# Antibody Fv variants against a DUF3717 domain-containing protein

The target is a DUF3717 domain-containing protein: MSEISIHELEAAINFWRARSPSSGDELVLCKEASALSKPYALMIVQRQHTLSPDRLDGIAKLAWQSYVHLKNSL

The starting Fv, with each chain numbered sequentially: VH: EVQLVQSGAEVKKPGSSVKVSCKASGGTFSDYPISWVRQAPGQGLEWMGAIFIEYGLANYAQKFQGRVTITADESTSTAYMELSSLRSEDTAVYYCARGTFNNHLLVYWGQGTLVTVSS VL: NFMLTQPHSVSESPGKTVTISCTRSSGSISSSYVQWYQQRPGSAPTTVIYENNKRPSGVPDRFSGSIDSSSNSASLTISGLKTEDEADYYCQSYDYFFSPAIFGGGTKLTVL

In silico complex, binder last:
């Protein structure tokens, strides 16, 4: 099971931001981007370069899995 | 709409401390980090640190580690930056800025707080 | 733990085009997004370009951004220069763990 790099997690967050309907506010995060932002922030503070996918849960896990699926379908 | 309003200008003696406030309105206060950036007269922008408000965790530039403390009070939607052991080189305009985690963009900026350190 | 180097000043006539460079000292310019801020005297910075080449709402399309991996740099290009574009311009990028906001030294744009 591949570890998720902080670069890959950032890419996933930005993927979901780009797919969200525009609200005119660059800070507004959809539920997927918001859920992924929490493990991302913790990685920065704890200086962790990678994250096990098993540590994702709830909406964050679904958002990651859907991102990987959709990314590979393009 | 997000707005950041900072506390007023301050004149400080060397060796003292300053605490600048940054009150946010609009949006959800804890969802986004607040950064502190300073600018000495005639010089460029310098990042000092940020707080990830939801977690209550701050990250500091190495240059300021040990002198800067960044905090937030969710009940008043206010972030604070305290800089200790002030020197004349700390004379600057201090900005708070609000951005996103993922691209590190600083989207909304406070008006700035001039801190003058002189004897 | 990298630096962003900008020219200290650039100048150009109204109606012309100027390009401001931002060169990254180590690691790839492509590793992290580049933002550009405009700062007029006495005012806080405002975003003119984010995520390398995107414009916020309200920024004229004569502002554009790009990155170039071969020179390891980013560029802000302003076409159709107006006197109101006279300002300081800062590029910014990040290192996830060292500094989430690394600024270039700034470029003073003069419109003559």
């Amino acid at each position: 099971m591949s570890e998720i790099s902080i670069h890959e997690l950032e890419a996933a967050i930005n993927f979901w931001r780009a797919r969200s309907p525009s609200s005119g506010d660059e800070l507004v995060l959809c539920k997927e981007a918001s859920a992924l932002s929490k493990p991302y922030a913790l990685m920065i503070v704890q200086r962790q370069h990678t994250l096990s996918p098993d540590r994702l849960d709830g909406i964050a896990k679904l958002a990651w899995q859907s991102y990987v699926h959709l990314k590979n379908s393009l | 709409e997000v707005q950041l309003v900072q506390s007023g200008a301050e004149v400080k003696k060397p060796g003292s401390s300053v605490k600048v406030s940054c009150k946010a309105s609009g949006g959800t206060f804890s969802d986004y980090p607040i950064s502190w950036v300073r600018q000495a007269p005639g010089q460029g922008l310098e990042w000092m640190g940020a707080i990830f408000i939801e977690y209550g965790l701050a990250n500091y530039a190495q240059k300021f580690q040990g002198r800067v403390t960044i905090t937030a009070d969710e009940s008043t939607s206010t972030a604070y930056m305290e800089l200790s052991s002030l020197r004349s080189e700390d004379t600057a305009v201090y900005y708070c800025a609000r951005g996103t985690f993922n691209n590190h963009l600083l989207v909304y900026w406070g008006q700035g707080t001039l801190v003058t350190v002189s004897s | 733990n990298f630096m962003l180097t900008q020219p200290h000043s650039v100048s150009e006539s109204p109606g012309k085009t100027v390009t401001i460079s931002c060169t990254r000292s180590s690691g790839s310019i492509s590793s992290s997004y580049v933002q550009w801020y405009q700062q007029r005297p006495g005012s806080a910075p405002t975003t003119v370009i984010y995520e390398n080449n995107k414009r916020p709402s309200g920024v004229p399309d004569r502002f554009s951004g790009s990155i170039d991996s071969s020179s390891n740099s980013a560029s802000l290009t302003i076409s159709g220069l107006k006197t109101e574009d006279e300002a300081d311009y800062y590029c910014q990028s990040y290192d996830y763990f060292f500094s989430p906001a690394i600024f270039g030294g700034g470029t003073k744009l003069t419109v003559l």

None of these antibodies has been made or assayed, so every structure and outcome is a prediction.

Round 1. Heavy S30N, in CDR-H1, leaves computed binding about where it was. Neither serine nor the larger asparagine keeps in contact with the target, so the new amide has no evident partner. The starting design remains the current lead.

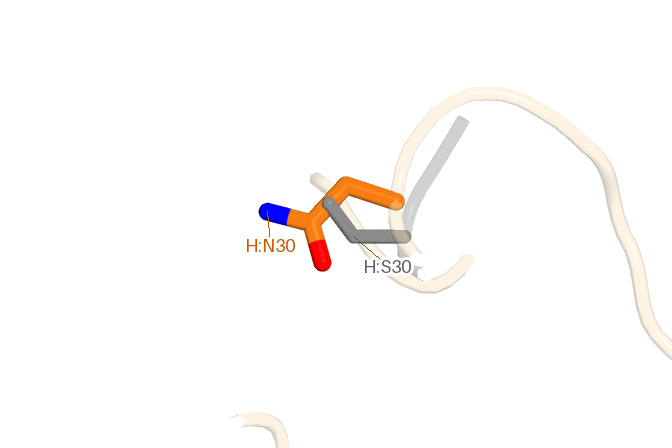
Heavy S30N, with the old side chain in gray and the new in orange; target residues, blue in close-ups, are too distant to appear here. Throughout, dashed lines are the polar contacts of just the one model drawn; the text follows the consensus of the predictions, so the two can differ.

Round 2. Light Y96F, in CDR-L3, is predicted to be tolerated, with no gain, and is not kept. Tyrosine lies against target Ile6, His7, Glu10 and Tyr40 and hydrogen-bonds to His7 and Glu10. Phenylalanine loses those bonds but preserves the packing, which suggests that the ring matters more than its hydroxyl.

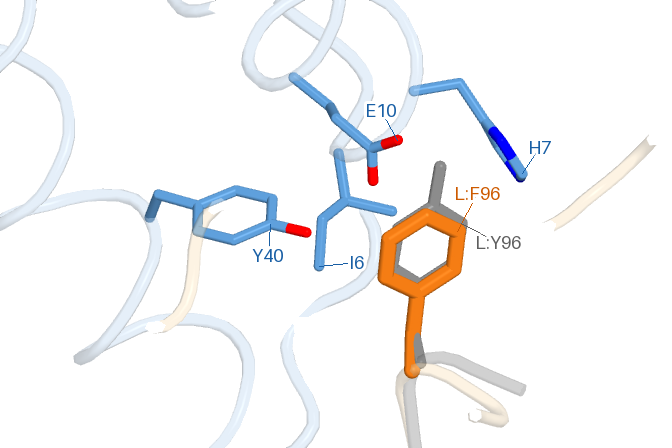
Light Y96F with target Ile6, His7, Glu10 and Tyr40.

Round 3. Light D95E, in CDR-L3, ranks worse and is dropped. The aspartate has no lasting contact with the target, and the glutamate variant cannot be placed reliably. Contacts therefore do not explain why one extra methylene, with the charge unchanged, carries a cost.

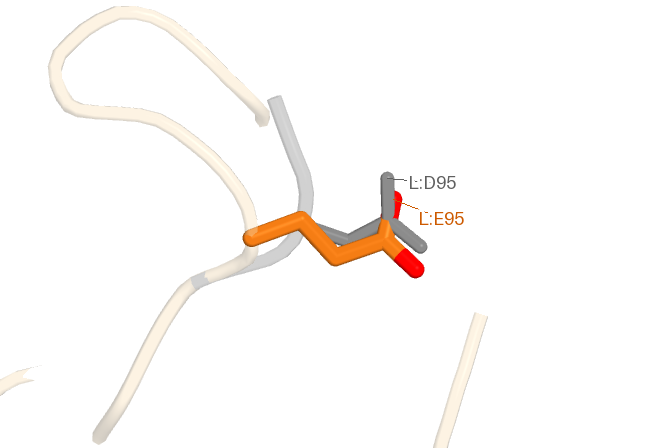
Light D95E, with no target residue near enough to draw.

Round 4. Heavy H104M, in CDR-H3, ranks level with the current lead, which stays. Histidine hydrogen-bonds to target Tyr40, whereas the flexible, nonpolar methionine finds no consistent partner. That bond appears to contribute little in this pose.

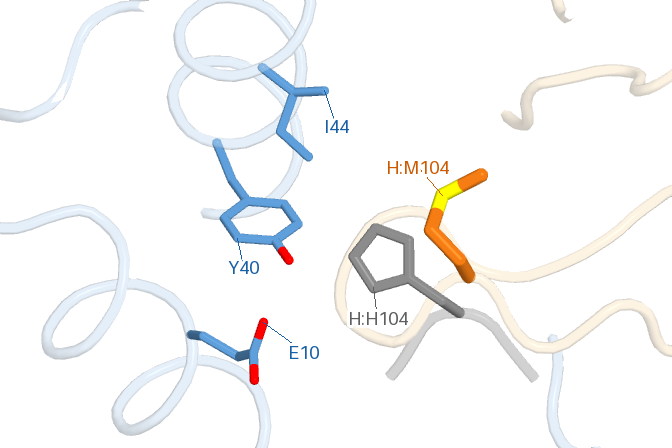
Heavy H104M with target Glu10, Tyr40 and Ile44.

Round 5. The calculation is indifferent to heavy T100N, in CDR-H3. Threonine rests on target Leu27 and asparagine on Leu29 of the same loop, while neighboring heavy Phe101 loses its packing against target Tyr40 and Ala41. The rearrangement brings no net benefit, so threonine stays.

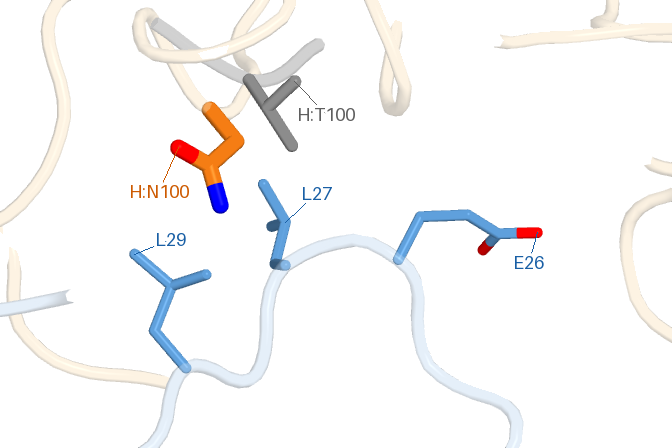
Heavy T100N beside target Glu26, Leu27 and Leu29.

Round 6. Heavy F52I, in CDR-H2, performs about the same in silico and is not adopted. Both side chains cover target Ala41 and Val45, although heavy Leu57 loses touch with Val45 in the variant. This nonpolar helix surface seems to accept a branched aliphatic group as readily as a ring.

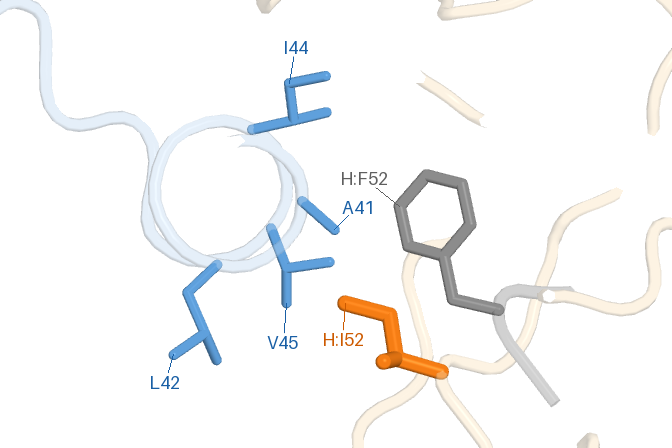
Heavy F52I with target Ala41, Leu42, Ile44 and Val45.

Round 7. With light F98I, in CDR-L3, computed binding is essentially unchanged. Phenylalanine only grazes target Arg47, and isoleucine makes no persistent contact, so there is probably little to lose. The starting design is still the current lead.

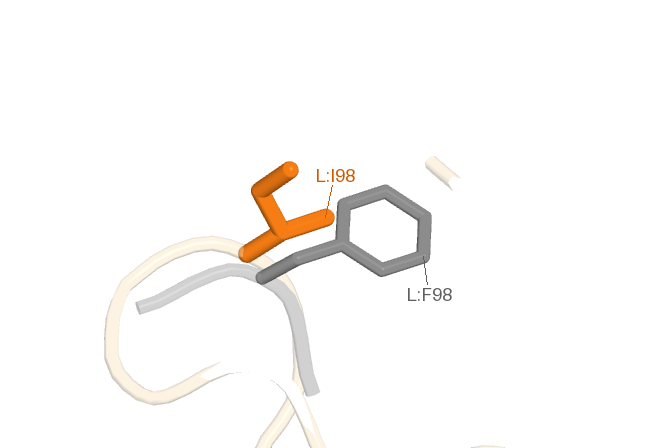
Light F98I, with no target residue in drawing range.

Round 8. Heavy E54K, a charge reversal in CDR-H2, outperforms the current lead in silico and replaces it. Glutamate forms a salt bridge with target Lys38; lysine gives this up and merely brushes target Ser34. The pose also shifts. Heavy Leu57 settles onto target Ala41 and Leu42, and heavy Phe101 trades target Ala41 for Ile13, while heavy Tyr55 leaves target Leu42 and heavy Asn102 leaves target Ile13. The benefit may come from this repacking more than from the lysine's own contact. A salt bridge in a model does not guarantee that a residue is the best choice for its position.

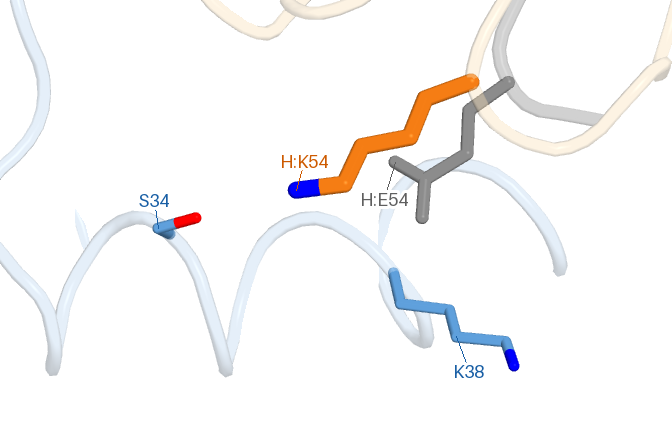
Heavy E54K with target Ser34 and Lys38.

Round 9. Heavy H104F together with light Y50N/F98G is favored by the calculation, and all three mutations enter the current lead. In the shifted pose, heavy His104 hydrogen-bonds to target Glu10; phenylalanine instead meets target Ile44, a natural nonpolar pairing. Light framework position 50 has no stable contact before or after, and light position 98 skims target Arg47 either way. Elsewhere, heavy Asn102 gains a hydrogen bond to target Tyr40, and heavy Phe52 slips off target Ile44 and Val45. The new ring is a plausible contributor, but no single mutation can be credited.

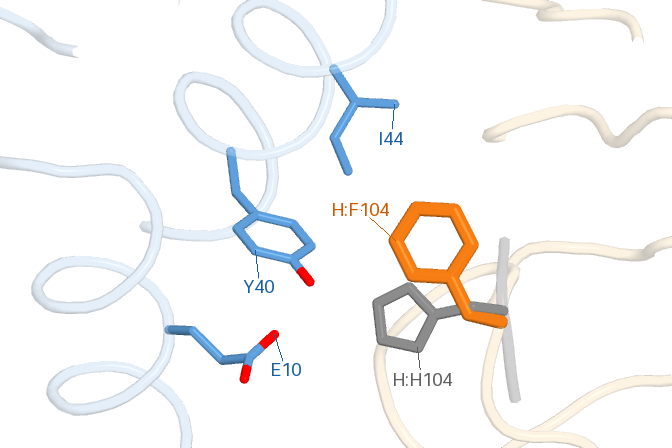
Heavy H104F with target Glu10, Tyr40 and Ile44.

Round 10. With heavy N103P, in CDR-H3, computed binding goes up, and the mutation is carried forward. Asparagine has no regular partner, and proline sits only at the edge of target Tyr40 and Ile44. The larger changes are indirect: heavy Phe52 regains target Ile44 and Val45, and heavy Asn59 also reaches Ile44. In exchange, heavy Tyr55 loses a hydrogen bond to the backbone of target Ser34, and heavy Asn102 stops packing against target Tyr40. Proline restricts the backbone, so it may hold the loop in a shape that seats the binder better on this helix.

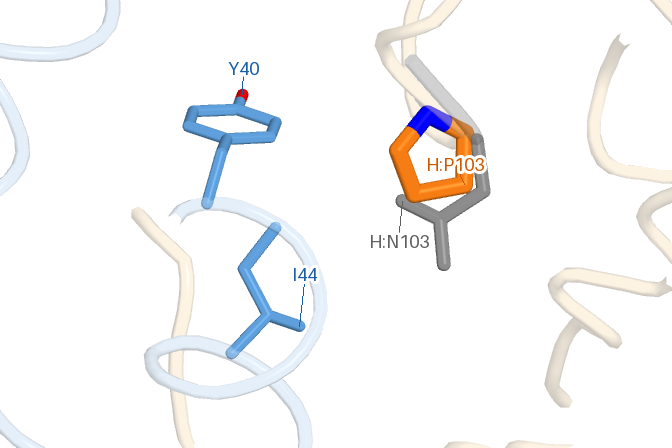
Heavy N103P near target Tyr40 and Ile44.

Round 11. Heavy F101Y, in CDR-H3, is predicted to be neutral, and the current lead stands. Phenylalanine lies against target Glu10, Ile13, Asn14, Arg17 and Tyr40. Tyrosine keeps Ile13, Arg17 and Tyr40, exchanges Glu10 for Leu29, and hydrogen-bonds to Asn14. This partly polar site apparently accommodates a hydroxyl without rewarding it, perhaps because the new bond only repays the cost of shedding water.

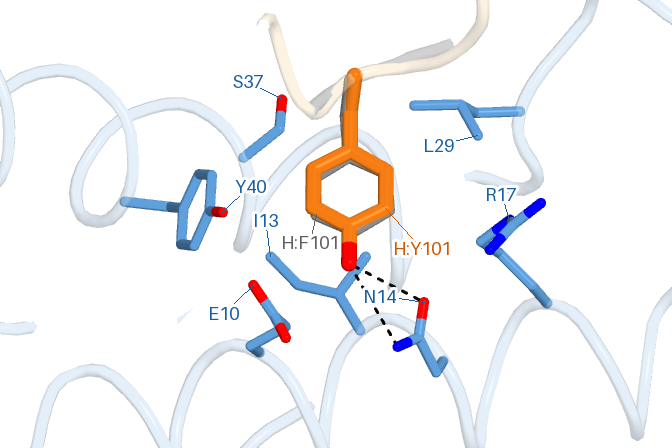
Heavy F101Y among target Glu10, Ile13, Asn14, Arg17, Leu29, Ser37 and Tyr40.

Round 12. Heavy Y55R with light Y94E/G98F is strongly disfavored by the calculation, and none of the three is kept. Heavy Tyr55, in CDR-H2, hydrogen-bonds to target Ser37 and covers Ser37, Lys38 and Ala41; arginine retains only Lys38, bringing two positive charges together. Light Tyr94, in CDR-L3, packs against and hydrogen-bonds to target Glu10; glutamate replaces both interactions with a close approach of negative charges. Light position 98 remains peripheral. Heavy Tyr32, light Tyr96 and light Phe97 also lose contacts. Repulsion and lost packing are likely causes, though the individual costs cannot be separated.

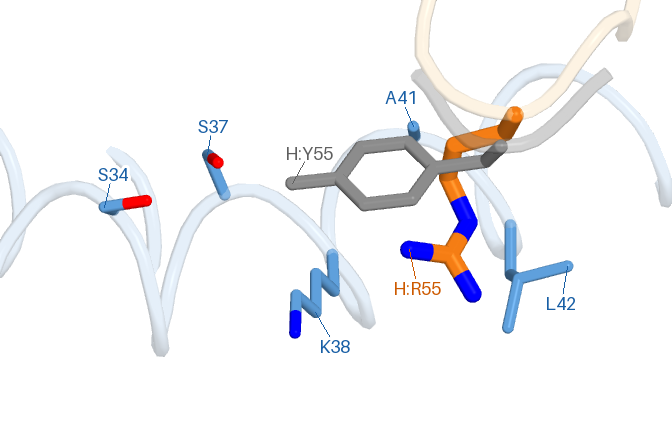
Heavy Y55R with target Ser34, Ser37, Lys38, Ala41 and Leu42.

Round 13. Heavy F52G, in CDR-H2, sends computed binding sharply down and is discarded. The ring spans target Ala41, Ile44 and Val45, whereas glycine scarcely reaches Val45. Heavy Tyr32 and Lys54 each lose a hydrogen bond, and light Lys54 ends up near the like-charged target Arg17. Since isoleucine is tolerated in round 6, albeit in the earlier pose, the position seems to need hydrophobic bulk more than aromaticity. Glycine may also loosen the loop.

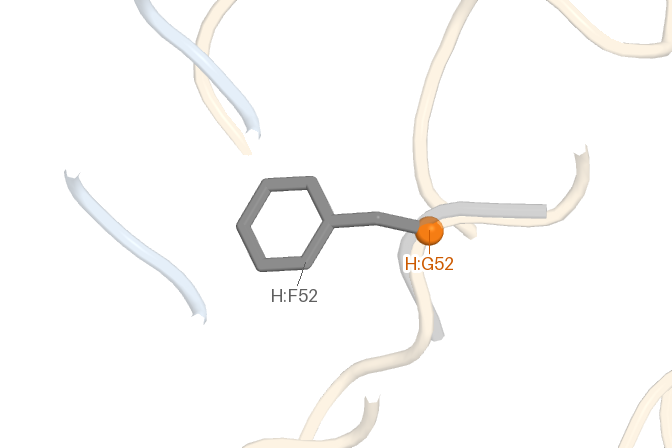
Heavy F52G, with the old binder overlaid on the new pose and no target residue close enough to show.

Round 14. Heavy A58S, in CDR-H2, ranks about the same and is left out. Both small side chains make only glancing contact with target Val45, and the added hydroxyl gains no bond to the target.

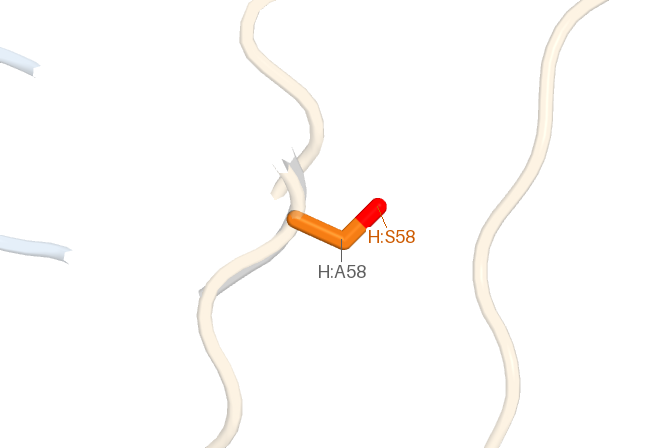
Heavy A58S, with the target too distant to be drawn.

Round 15. Light S31P, in CDR-L1, makes no appreciable difference in silico, so the current lead is retained. Proline rests against target His7, which serine hardly reaches. Heavy Thr100 also gains contact with target Arg17, and light Tyr96 adds a hydrogen bond to target His7 and packing against Ile44. Additional contacts do not necessarily improve predicted binding.

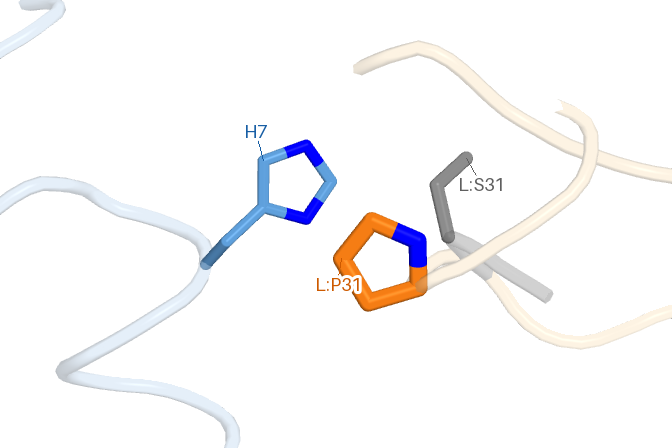
Light S31P beside target His7.

The best design overall carries heavy E54K/N103P/H104F and light Y50N/F98G. It ranks far better than the start, and its interface is predicted with confidence.

Its sequence is: VH: EVQLVQSGAEVKKPGSSVKVSCKASGGTFSDYPISWVRQAPGQGLEWMGAIFIKYGLANYAQKFQGRVTITADESTSTAYMELSSLRSEDTAVYYCARGTFNPFLLVYWGQGTLVTVSS VL: NFMLTQPHSVSESPGKTVTISCTRSSGSISSSYVQWYQQRPGSAPTTVINENNKRPSGVPDRFSGSIDSSSNSASLTISGLKTEDEADYYCQSYDYFGSPAIFGGGTKLTVL

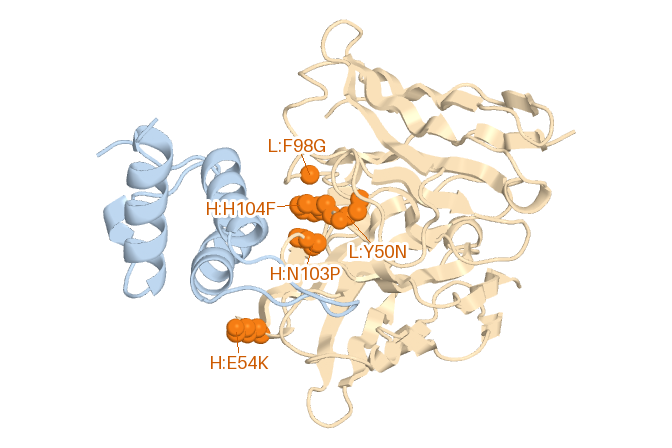
The final complex, with the target in pale blue, the binder in pale orange and the side chains that differ from the start as orange spheres.

The predictions favor a binder that covers the nonpolar helix face formed by target Ala41, Leu42, Ile44 and Val45. Heavy Phe52, Leu57 and Phe104 do this, and the case for a bulky hydrophobic side chain is clearest at heavy position 52. Lysine at heavy 54 and proline at heavy 103 are each favored, possibly through their effects on pose and loop shape.

Aromatic residues carry much of the remaining modelled interface. Heavy Phe101 and light Tyr96 bridge target Tyr40 and the helix bearing Ile6 through Arg17, and either phenylalanine or tyrosine is tolerated at both positions. Light Phe97 lies against target Ile6, Ile44, Arg47 and His49, while heavy Tyr32 hydrogen-bonds to the target backbone from Leu27 to Leu29. Polar groups have complementary partners: heavy Tyr55 for target Ser37, light Tyr94 and heavy Asn102 for target Glu10, and light Glu51 for target Arg17.

The calculations argue against removing the side chain at heavy 52, lengthening light Asp95 to glutamate, and, on the evidence of one combined round, placing like charges beside target Lys38 and Glu10. The single substitutions tried at the margins, at heavy 30 and 58 and light 31 and 98, are predicted to offer little.